# Minibinder design against a Eubacteriales mRNA interferase

Target, an mRNA interferase from Eubacteriales: MMEIKRGDIWMVDFGPPEDNEDHLQHSIRPVVIVSNNRANEHSMVLHAVPLTSKINKKRYMPTHVFINGFQAEGLDRHSIALCEQLCCVRYGDLMRQVGKVSTFQMLKITLGMQIQLGMVGKYNE

Starting binder: SNKEKLLQKIEKYLKKKGNVSPDTQQRALQRVRRLLDEQGEDFDPDDIDEDDIEELVRLLIRYFQ

This is the structural model for those sequences.
Amino acid sequence: MMEIKRGDIWMVDFGPPEDNEDHLQHSIRPVVIVSNNRANEHSMVLHAVPLTSKINKKRYMPTHVFINGFQAEGLDRHSIALCEQLCCVRYGDLMRQVGKVSTFQMLKITLGMQIQLGMVGKYNE
Amino acid sequence: SNKEKLLQKIEKYLKKKGNVSPDTQQRALQRVRRLLDEQGEDFDPDDIDEDDIEELVRLLIRYFQ
């Protein structure tokens, strides 16, 4: 059984275009695993945030988190973590681990997800 | 400690913004501390560049607004 940890970067096969309409033509995408490790050990369903190398867009959105590729193991270029596209990933769709983000990068992704999910401020959630 | 060094950097940048109340600064620092306590201190604050600290500060401000 593959060992999958929060913060790992995996290539994921999101399935054939017929299931996702034609605008999702690159079915294999890198993602950061964001589900907790107890869930990762015991579930066939994981949660992840996709990465894009198209870094020239919307860097001012709080849910688009910059990932310095030279400070993340296994990356060879800068990326944006698209926290608003947090999604389920089936264990069987994980292809290979390509790296992992740093603890600091995971802190940024965590805040980006919390903003997207409305988990802001204890009394305003 | 690495956690305390990171918190000091974040506090410096929060004060630089000039429009963040002391209460919001304290809440932001407490939030980072809580998250780091859950994840450990396996990082070197000296390897984090200024742009990354500024992005974290923007995320924190947005989180408390």
């Amino acid at each position: 059984m593959m060992e999958i940890k929060r913060g790992d970067i995996w290539m994921v096969d999101f399935g054939p275009p017929e299931d996702n309409e034609d605008h999702l033509q690159h079915s294999i995408r890198p993602v950061v695993i964001v589900s907790n490790n107890r869930a990762n050990e015991h579930s066939m369903v994981l949660h992840a945030v996709p990465l894009t190398s198209k870094i020239n867009k919307k860097r001012y959105m709080p849910t688009h988190v910059f990932i310095n590729g030279f400070q993340a193991e296994g990356l060879d270029r800068h990326s944006i973590a698209l926290c608003e596209q947090l999604c389920c990933v089936r264990y069987g769709d994980l292809m290979r681990q390509v790296g992992k983000v740093s603890t600091f990068q995971m802190l940024k992704i965590t805040l980006g997800m919390q903003i997207q999910l409305g988990m802001v401020g204890k009394y305003n959630e | 400690s690495n956690k305390e060094k990171l918190l000091q950097k974040i506090e410096k940048y929060l004060k630089k913004k000039g429009n963040v109340s002391p209460d919001t600064q304290q809440r932001a620092l407490q939030r980072v501390r809580r998250l780091l306590d859950e994840q450990g201190e396996d990082f070197d604050p000296d390897d984090i560049d200024e742009d990354d600290i500024e992005e974290l500060v923007r995320l924190l401000i947005r989180y408390f607004q």

The structures and the binding outcomes drawn from them were computed, not measured.

## Round 1

The binder replacements Asp52→Ile and Glu55→Leu were predicted to impair binding severely relative to the baseline, initially the starting design. Both helix 3 carboxylates had formed salt bridges with target Lys108, and Glu55 had hydrogen-bonded to the backbone of target Phe66. Aliphatic side chains can do neither, which may explain why no reliable pose emerged.

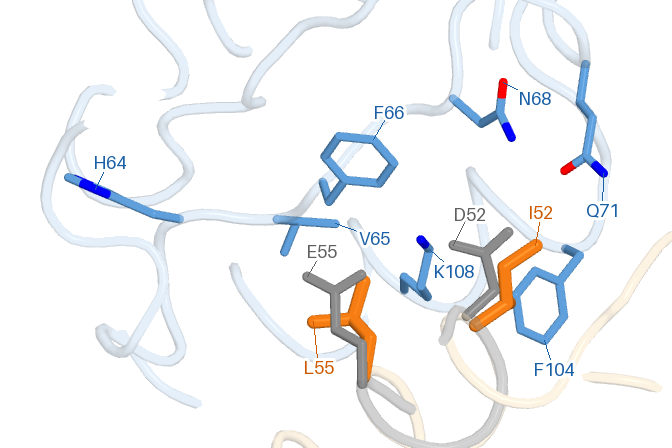
Asp52→Ile and Glu55→Leu overlaid on the earlier pose near target Phe66 and Lys108, with old side chains gray, new ones orange and target residues blue. The close-ups each come from a single predicted structure, whose polar contacts are dashed; the discussion ignores those that don't recur across predictions.

## Round 2

Leu6→Trp in helix 1 and Arg62→Leu in helix 3 impaired predicted binding. Trp6 kept the leucine's contact with target Phe104, while Leu62 lay against target Pro62 instead of Ile115. These small changes did not clearly explain the decline.

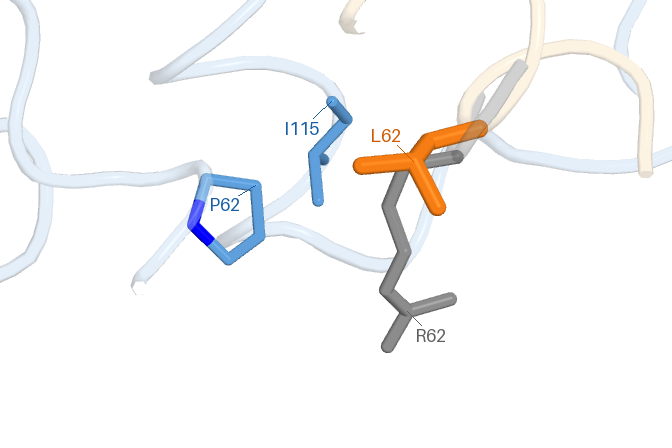
Arg62→Leu with target Pro62 and Ile115.

## Round 3

A large predicted impairment followed Asp49→Gln and Asp52→Leu, and the binder could not be placed reliably. Asp49, in a loop, had only grazed target Asn68, whereas Asp52 had paired with target Lys108. Removing two negative charges may have made this surface less attractive to the lysine.

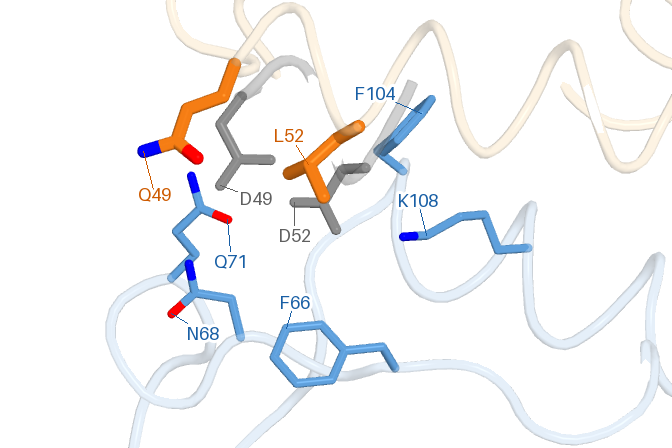
Asp49→Gln and Asp52→Leu near target Asn68, Phe104 and Lys108.

## Round 4

Leu6→Met with Glu55→Gln was predicted to impair binding. Met6 still met target Phe104. Gln55 hydrogen-bonded to target Lys108 and the backbone of target His64 and Phe66, but being neutral it formed no salt bridge. Hydrogen bonds may have been an incomplete substitute for the charge.

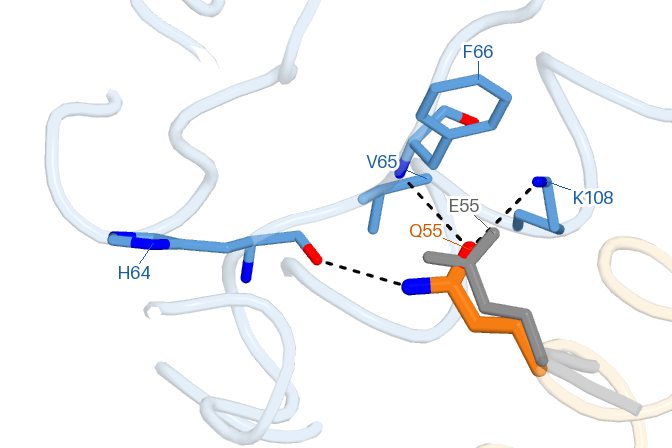
Glu55→Gln with target His64, Phe66 and Lys108.

## Round 5

Leu6→Glu and Leu56→Pro sharply impaired predicted binding, leaving no dependable pose. Both leucines had contacted target Phe104, and Leu56 had also reached target Leu107 and Lys108. Proline probably disrupted helix 3, while glutamate brought charge to a nonpolar contact.

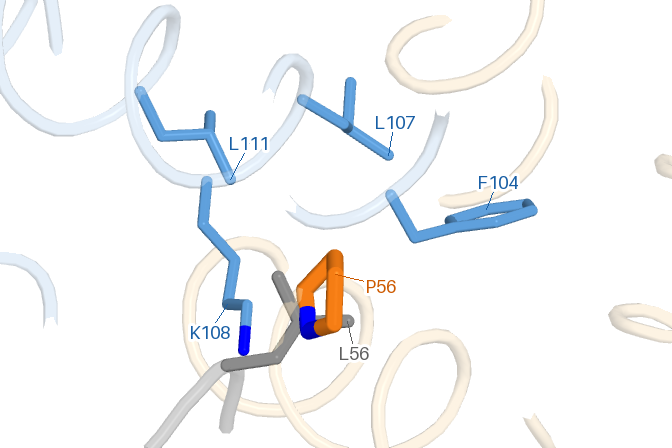
Leu56→Pro near target Phe104, Leu107, Lys108 and Leu111.

## Round 6

With Glu55→Thr and Arg62→Trp, predicted binding was impaired. The short threonine hardly reached target Lys108, giving up the salt bridge and the hydrogen bond to target Phe66. Trp62 lay against target Pro62 and Ile115, apparently without compensating. Binder Ile53 and Leu59 also lost contact with target Phe104 and Leu111, respectively.

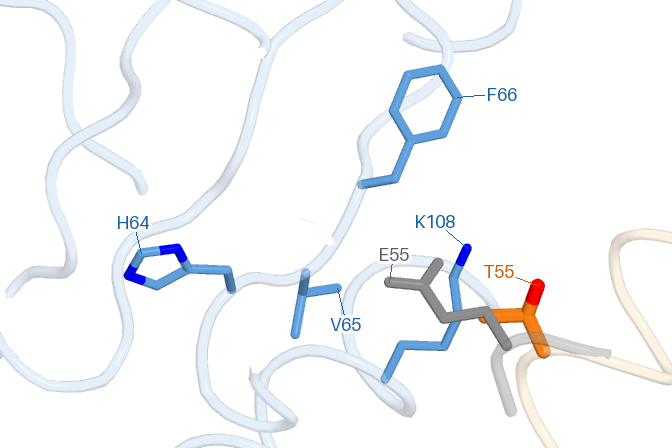
Glu55→Thr with target Phe66 and Lys108.

## Round 7

Gln39→Leu in helix 2 and Leu56→Phe in helix 3 were predicted to improve binding, and this variant became the baseline. Leu39 kept the glutamine's contact with target Thr103 and added Met106 and Leu107. Phe56 extended the leucine's reach to target Leu111.

The pose shifted, bringing binder Tyr63 against target Pro62 and binder Phe64 against target Leu111 and Gln114. Broader coverage of the hydrophobic target helix plausibly outweighed the loss of the salt bridge from binder Asp52 and of the Leu6 and Asp52 contacts with target Phe104.

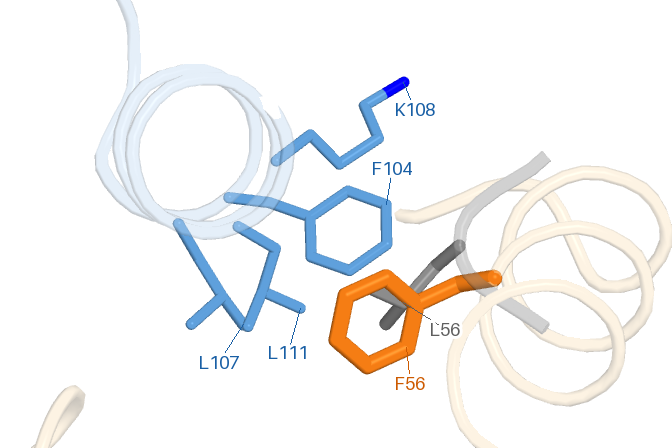
Leu56→Phe with target Phe104, Leu107, Lys108 and Leu111.

## Round 8

Leu6→Gln and Leu35→Arg were predicted to impair binding greatly, and no trustworthy pose was found. Leu6 had become marginal to the interface, but Leu35 in helix 2 had rested on target Leu107, Thr110 and Leu111. A long, charged side chain probably suited that largely nonpolar patch poorly.

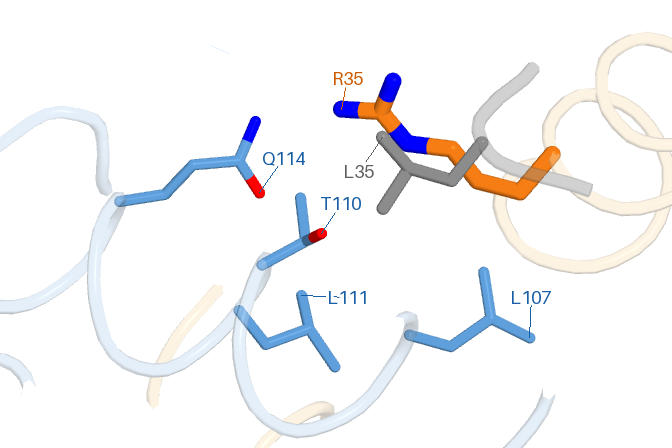
Leu35→Arg near target Leu107, Thr110 and Leu111.

## Round 9

Asp52→Pro with Phe56→Ile caused a large impairment in predicted binding. Ile56 fell short of target Leu111, and binder Phe64 lost target Leu111, Gln114 and Ile115. Pro52 sat closer to target Phe104 than the aspartate had, and binder Glu55 paired with target Lys108, but these gains seemingly could not offset the reduced hydrophobic coverage.

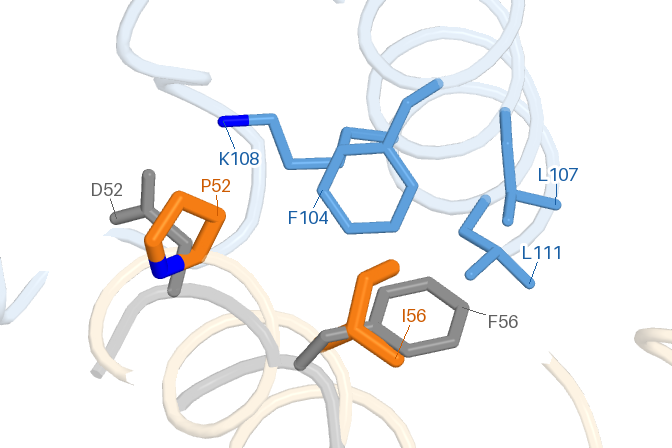
Asp52→Pro and Phe56→Ile with target Phe104, Leu107, Lys108 and Leu111.

## Round 10

Predicted binding was strongly impaired by the loop replacements Ile48→Val and Gln65→Glu. Val48 retained the contact with target Phe104, and the terminal Glu65, like the glutamine, only brushed target Lys122. Binder Leu39 lost target Met106, while Asp52 regained its salt bridge. The contacts did not account for so large a decline.

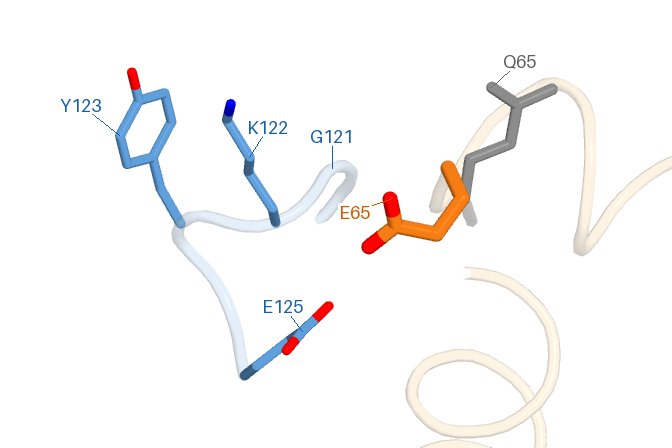
Gln65→Glu near target Gly121, Lys122, Tyr123 and Glu125.

## Round 11

Arg31→Lys and Leu36→Gln, both in helix 2, were predicted to impair binding substantially. Lys31 preserved the hydrogen bond to target Gln114 but not that to the backbone of target Met119, perhaps because lysine lacks arginine's branched donor group. Gln36 placed a polar amide near target Leu107, which the leucine had lightly touched, and binder Leu35 lost target Leu111.

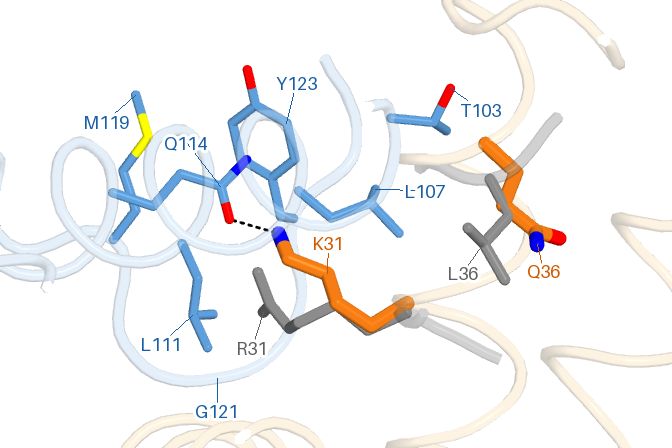
Arg31→Lys and Leu36→Gln with target Leu107, Gln114 and Met119.

## Round 12

Leu35→Gln and Asp52→His led to a severe predicted impairment. Gln35 stayed on target Leu107 and Thr110 but left Leu111, and His52 remained only loosely near target Phe104. Binder Arg31 lost its hydrogen bond to target Gln114, and binder Leu59 and Phe64 lost target Ile115. A polar group at position 35 may have unsettled the surrounding packing.

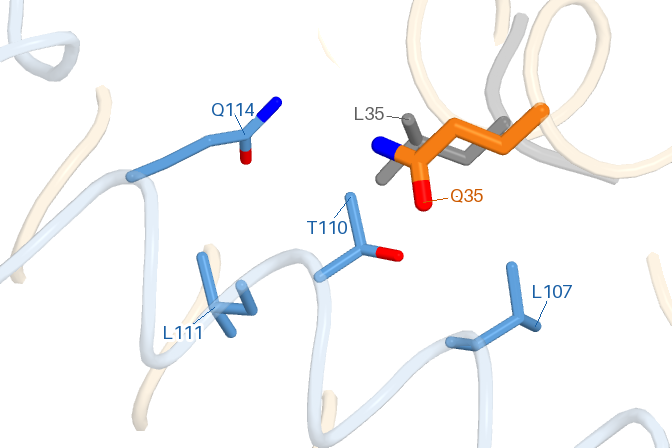
Leu35→Gln with target Leu107, Thr110 and Leu111.

## Round 13

The loop replacements Phe43→Met and Gln65→Arg left predicted binding essentially unchanged and were not carried forward. Met43 contacted target Ser102 instead of Thr103, and Arg65 reached target Tyr123. Elsewhere, restored contacts with target Phe104 and Lys108 may have balanced losses at Leu111 and Ile115.

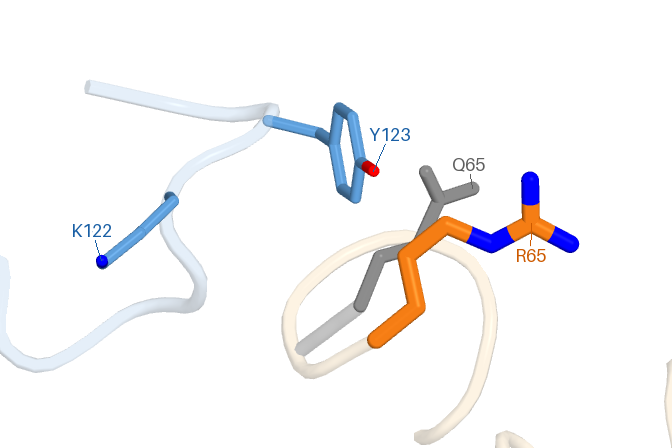
Gln65→Arg with target Lys122 and Tyr123.

## Round 14

Leu35→Ala and Phe64→Trp were predicted to impair binding. At the end of helix 3, Trp64 exchanged target Ile115 for Leu107 and hydrogen-bonded to target Gln114, while binder Arg31 lost its own bond to that residue. Ala35 scarcely reached target Leu107, so the larger ring may not have made up for the missing leucine.

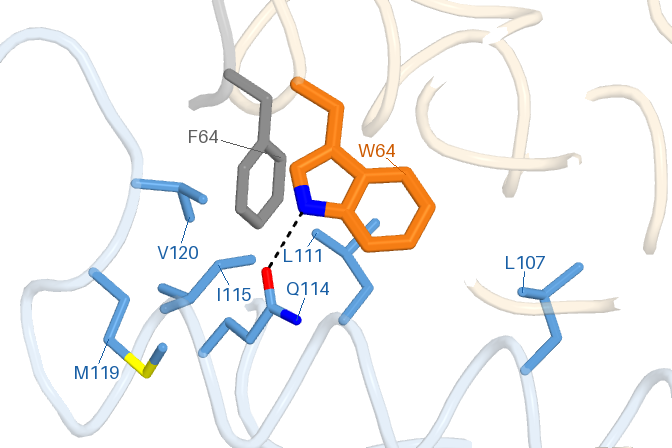
Phe64→Trp with target Leu107, Leu111, Gln114, Ile115 and Val120.

## Round 15

Arg62→Asn and Tyr63→Val improved predicted binding and entered the baseline. Arg62 had by then no stable target contact, whereas Asn62 hydrogen-bonded through its backbone to target Lys122. Val63 gave up target Pro62, kept Ile115, added Val120 and Tyr123, and formed a backbone-to-backbone hydrogen bond with target Lys122.

Smaller side chains may have let the end of helix 3 approach the target's C-terminal loop. Binder Arg31 also gained target Val120, Leu36 settled on target Leu107, and Glu55 paired with target Arg59, although binder Phe64 left target Leu111 and Gln114.

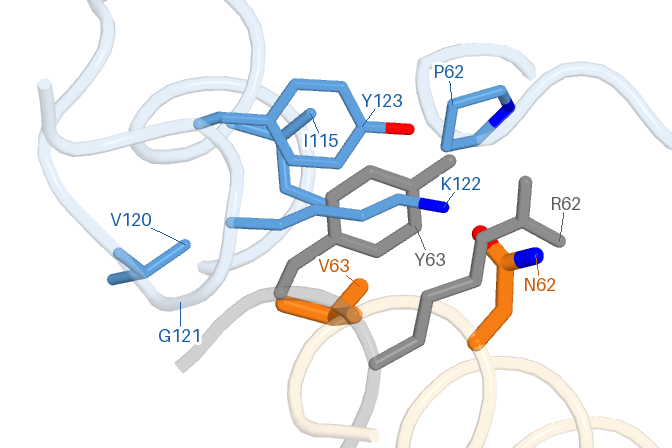
Arg62→Asn and Tyr63→Val with target Ile115, Val120, Lys122 and Tyr123.

## Round 16

Asp52→Glu and Leu59→Met, both in helix 3, were predicted to improve binding and were carried forward. The aspartate had only skimmed the target, but the longer Glu52 lay against target Phe66 and Asn68 and hydrogen-bonded to the latter. Met59 contacted target Leu111 and Ile115, where the leucine had contacted Pro62.

Extra reach plausibly helped at both sites. Binder Asn62 also gained a hydrogen bond to target Tyr123, while Val63 lost that residue and Glu55 lost its salt bridge to target Arg59.

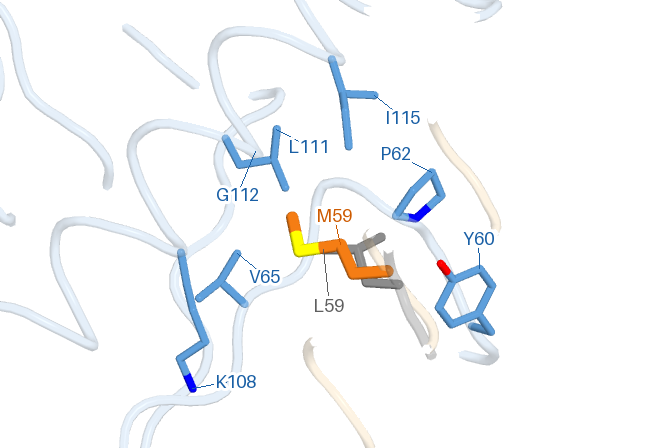
Leu59→Met with target Pro62, Leu111 and Ile115.

## Round 17

Leu35→Glu and Leu39→Phe impaired predicted binding. Glu35 kept target Leu107 but lost Thr110. Phe39 formed a backbone hydrogen bond to target Thr103 in place of the leucine's packing against Thr103, Met106 and Leu107. Binder Leu36 also lost target Leu107, suggesting that the new charge, the bulky ring or both had displaced helix 2.

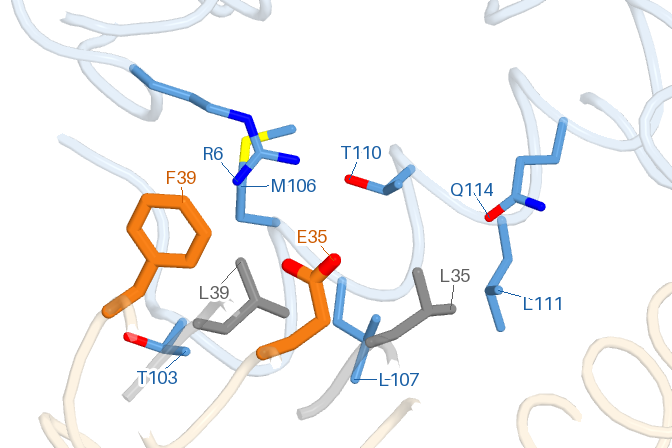
Leu35→Glu and Leu39→Phe with target Thr103, Met106, Leu107 and Thr110.

## Final design and target preferences

The best design, from round 16, combined Gln39→Leu, Asp52→Glu, Leu56→Phe, Leu59→Met, Arg62→Asn and Tyr63→Val. Its interface was modelled with confidence, and it was predicted to bind far better than the starting design.

Final binder: SNKEKLLQKIEKYLKKKGNVSPDTQQRALQRVRRLLDELGEDFDPDDIDEDEIEEFVRMLINVFQ

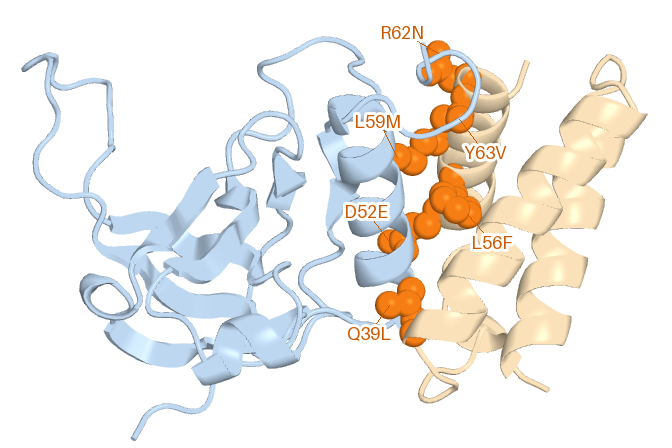
The final complex, with the target pale blue, the binder pale orange and side chains that differ from the start as orange spheres.

Because replacements came in pairs, individual preferences remained inferences. The predictions favored hydrophobic coverage of the target helix from Thr103 to Ile115. On the binder, this meant leucines at 35, 36 and 39 around target Leu107, Ile48 on target Phe104, an aromatic Phe56 spanning target Phe104 to Leu111, and a flexible Met59 on target Leu111 and Ile115.

At the edges, they favored binder Arg31 hydrogen-bonding to target Gln114, Glu52 reaching target Asn68, and compact Asn62 and Val63 against the target loop from Val120 to Tyr123. Glutamate was also preferred at binder position 55, although it made no steady contact in the final model.

The predictions disfavored variants with a polar, charged or very small residue at binder position 35, an uncharged residue at 52 or 55, proline or isoleucine at 56, or a bulky hydrophobe at 39 or 62 in place of the retained leucine and asparagine.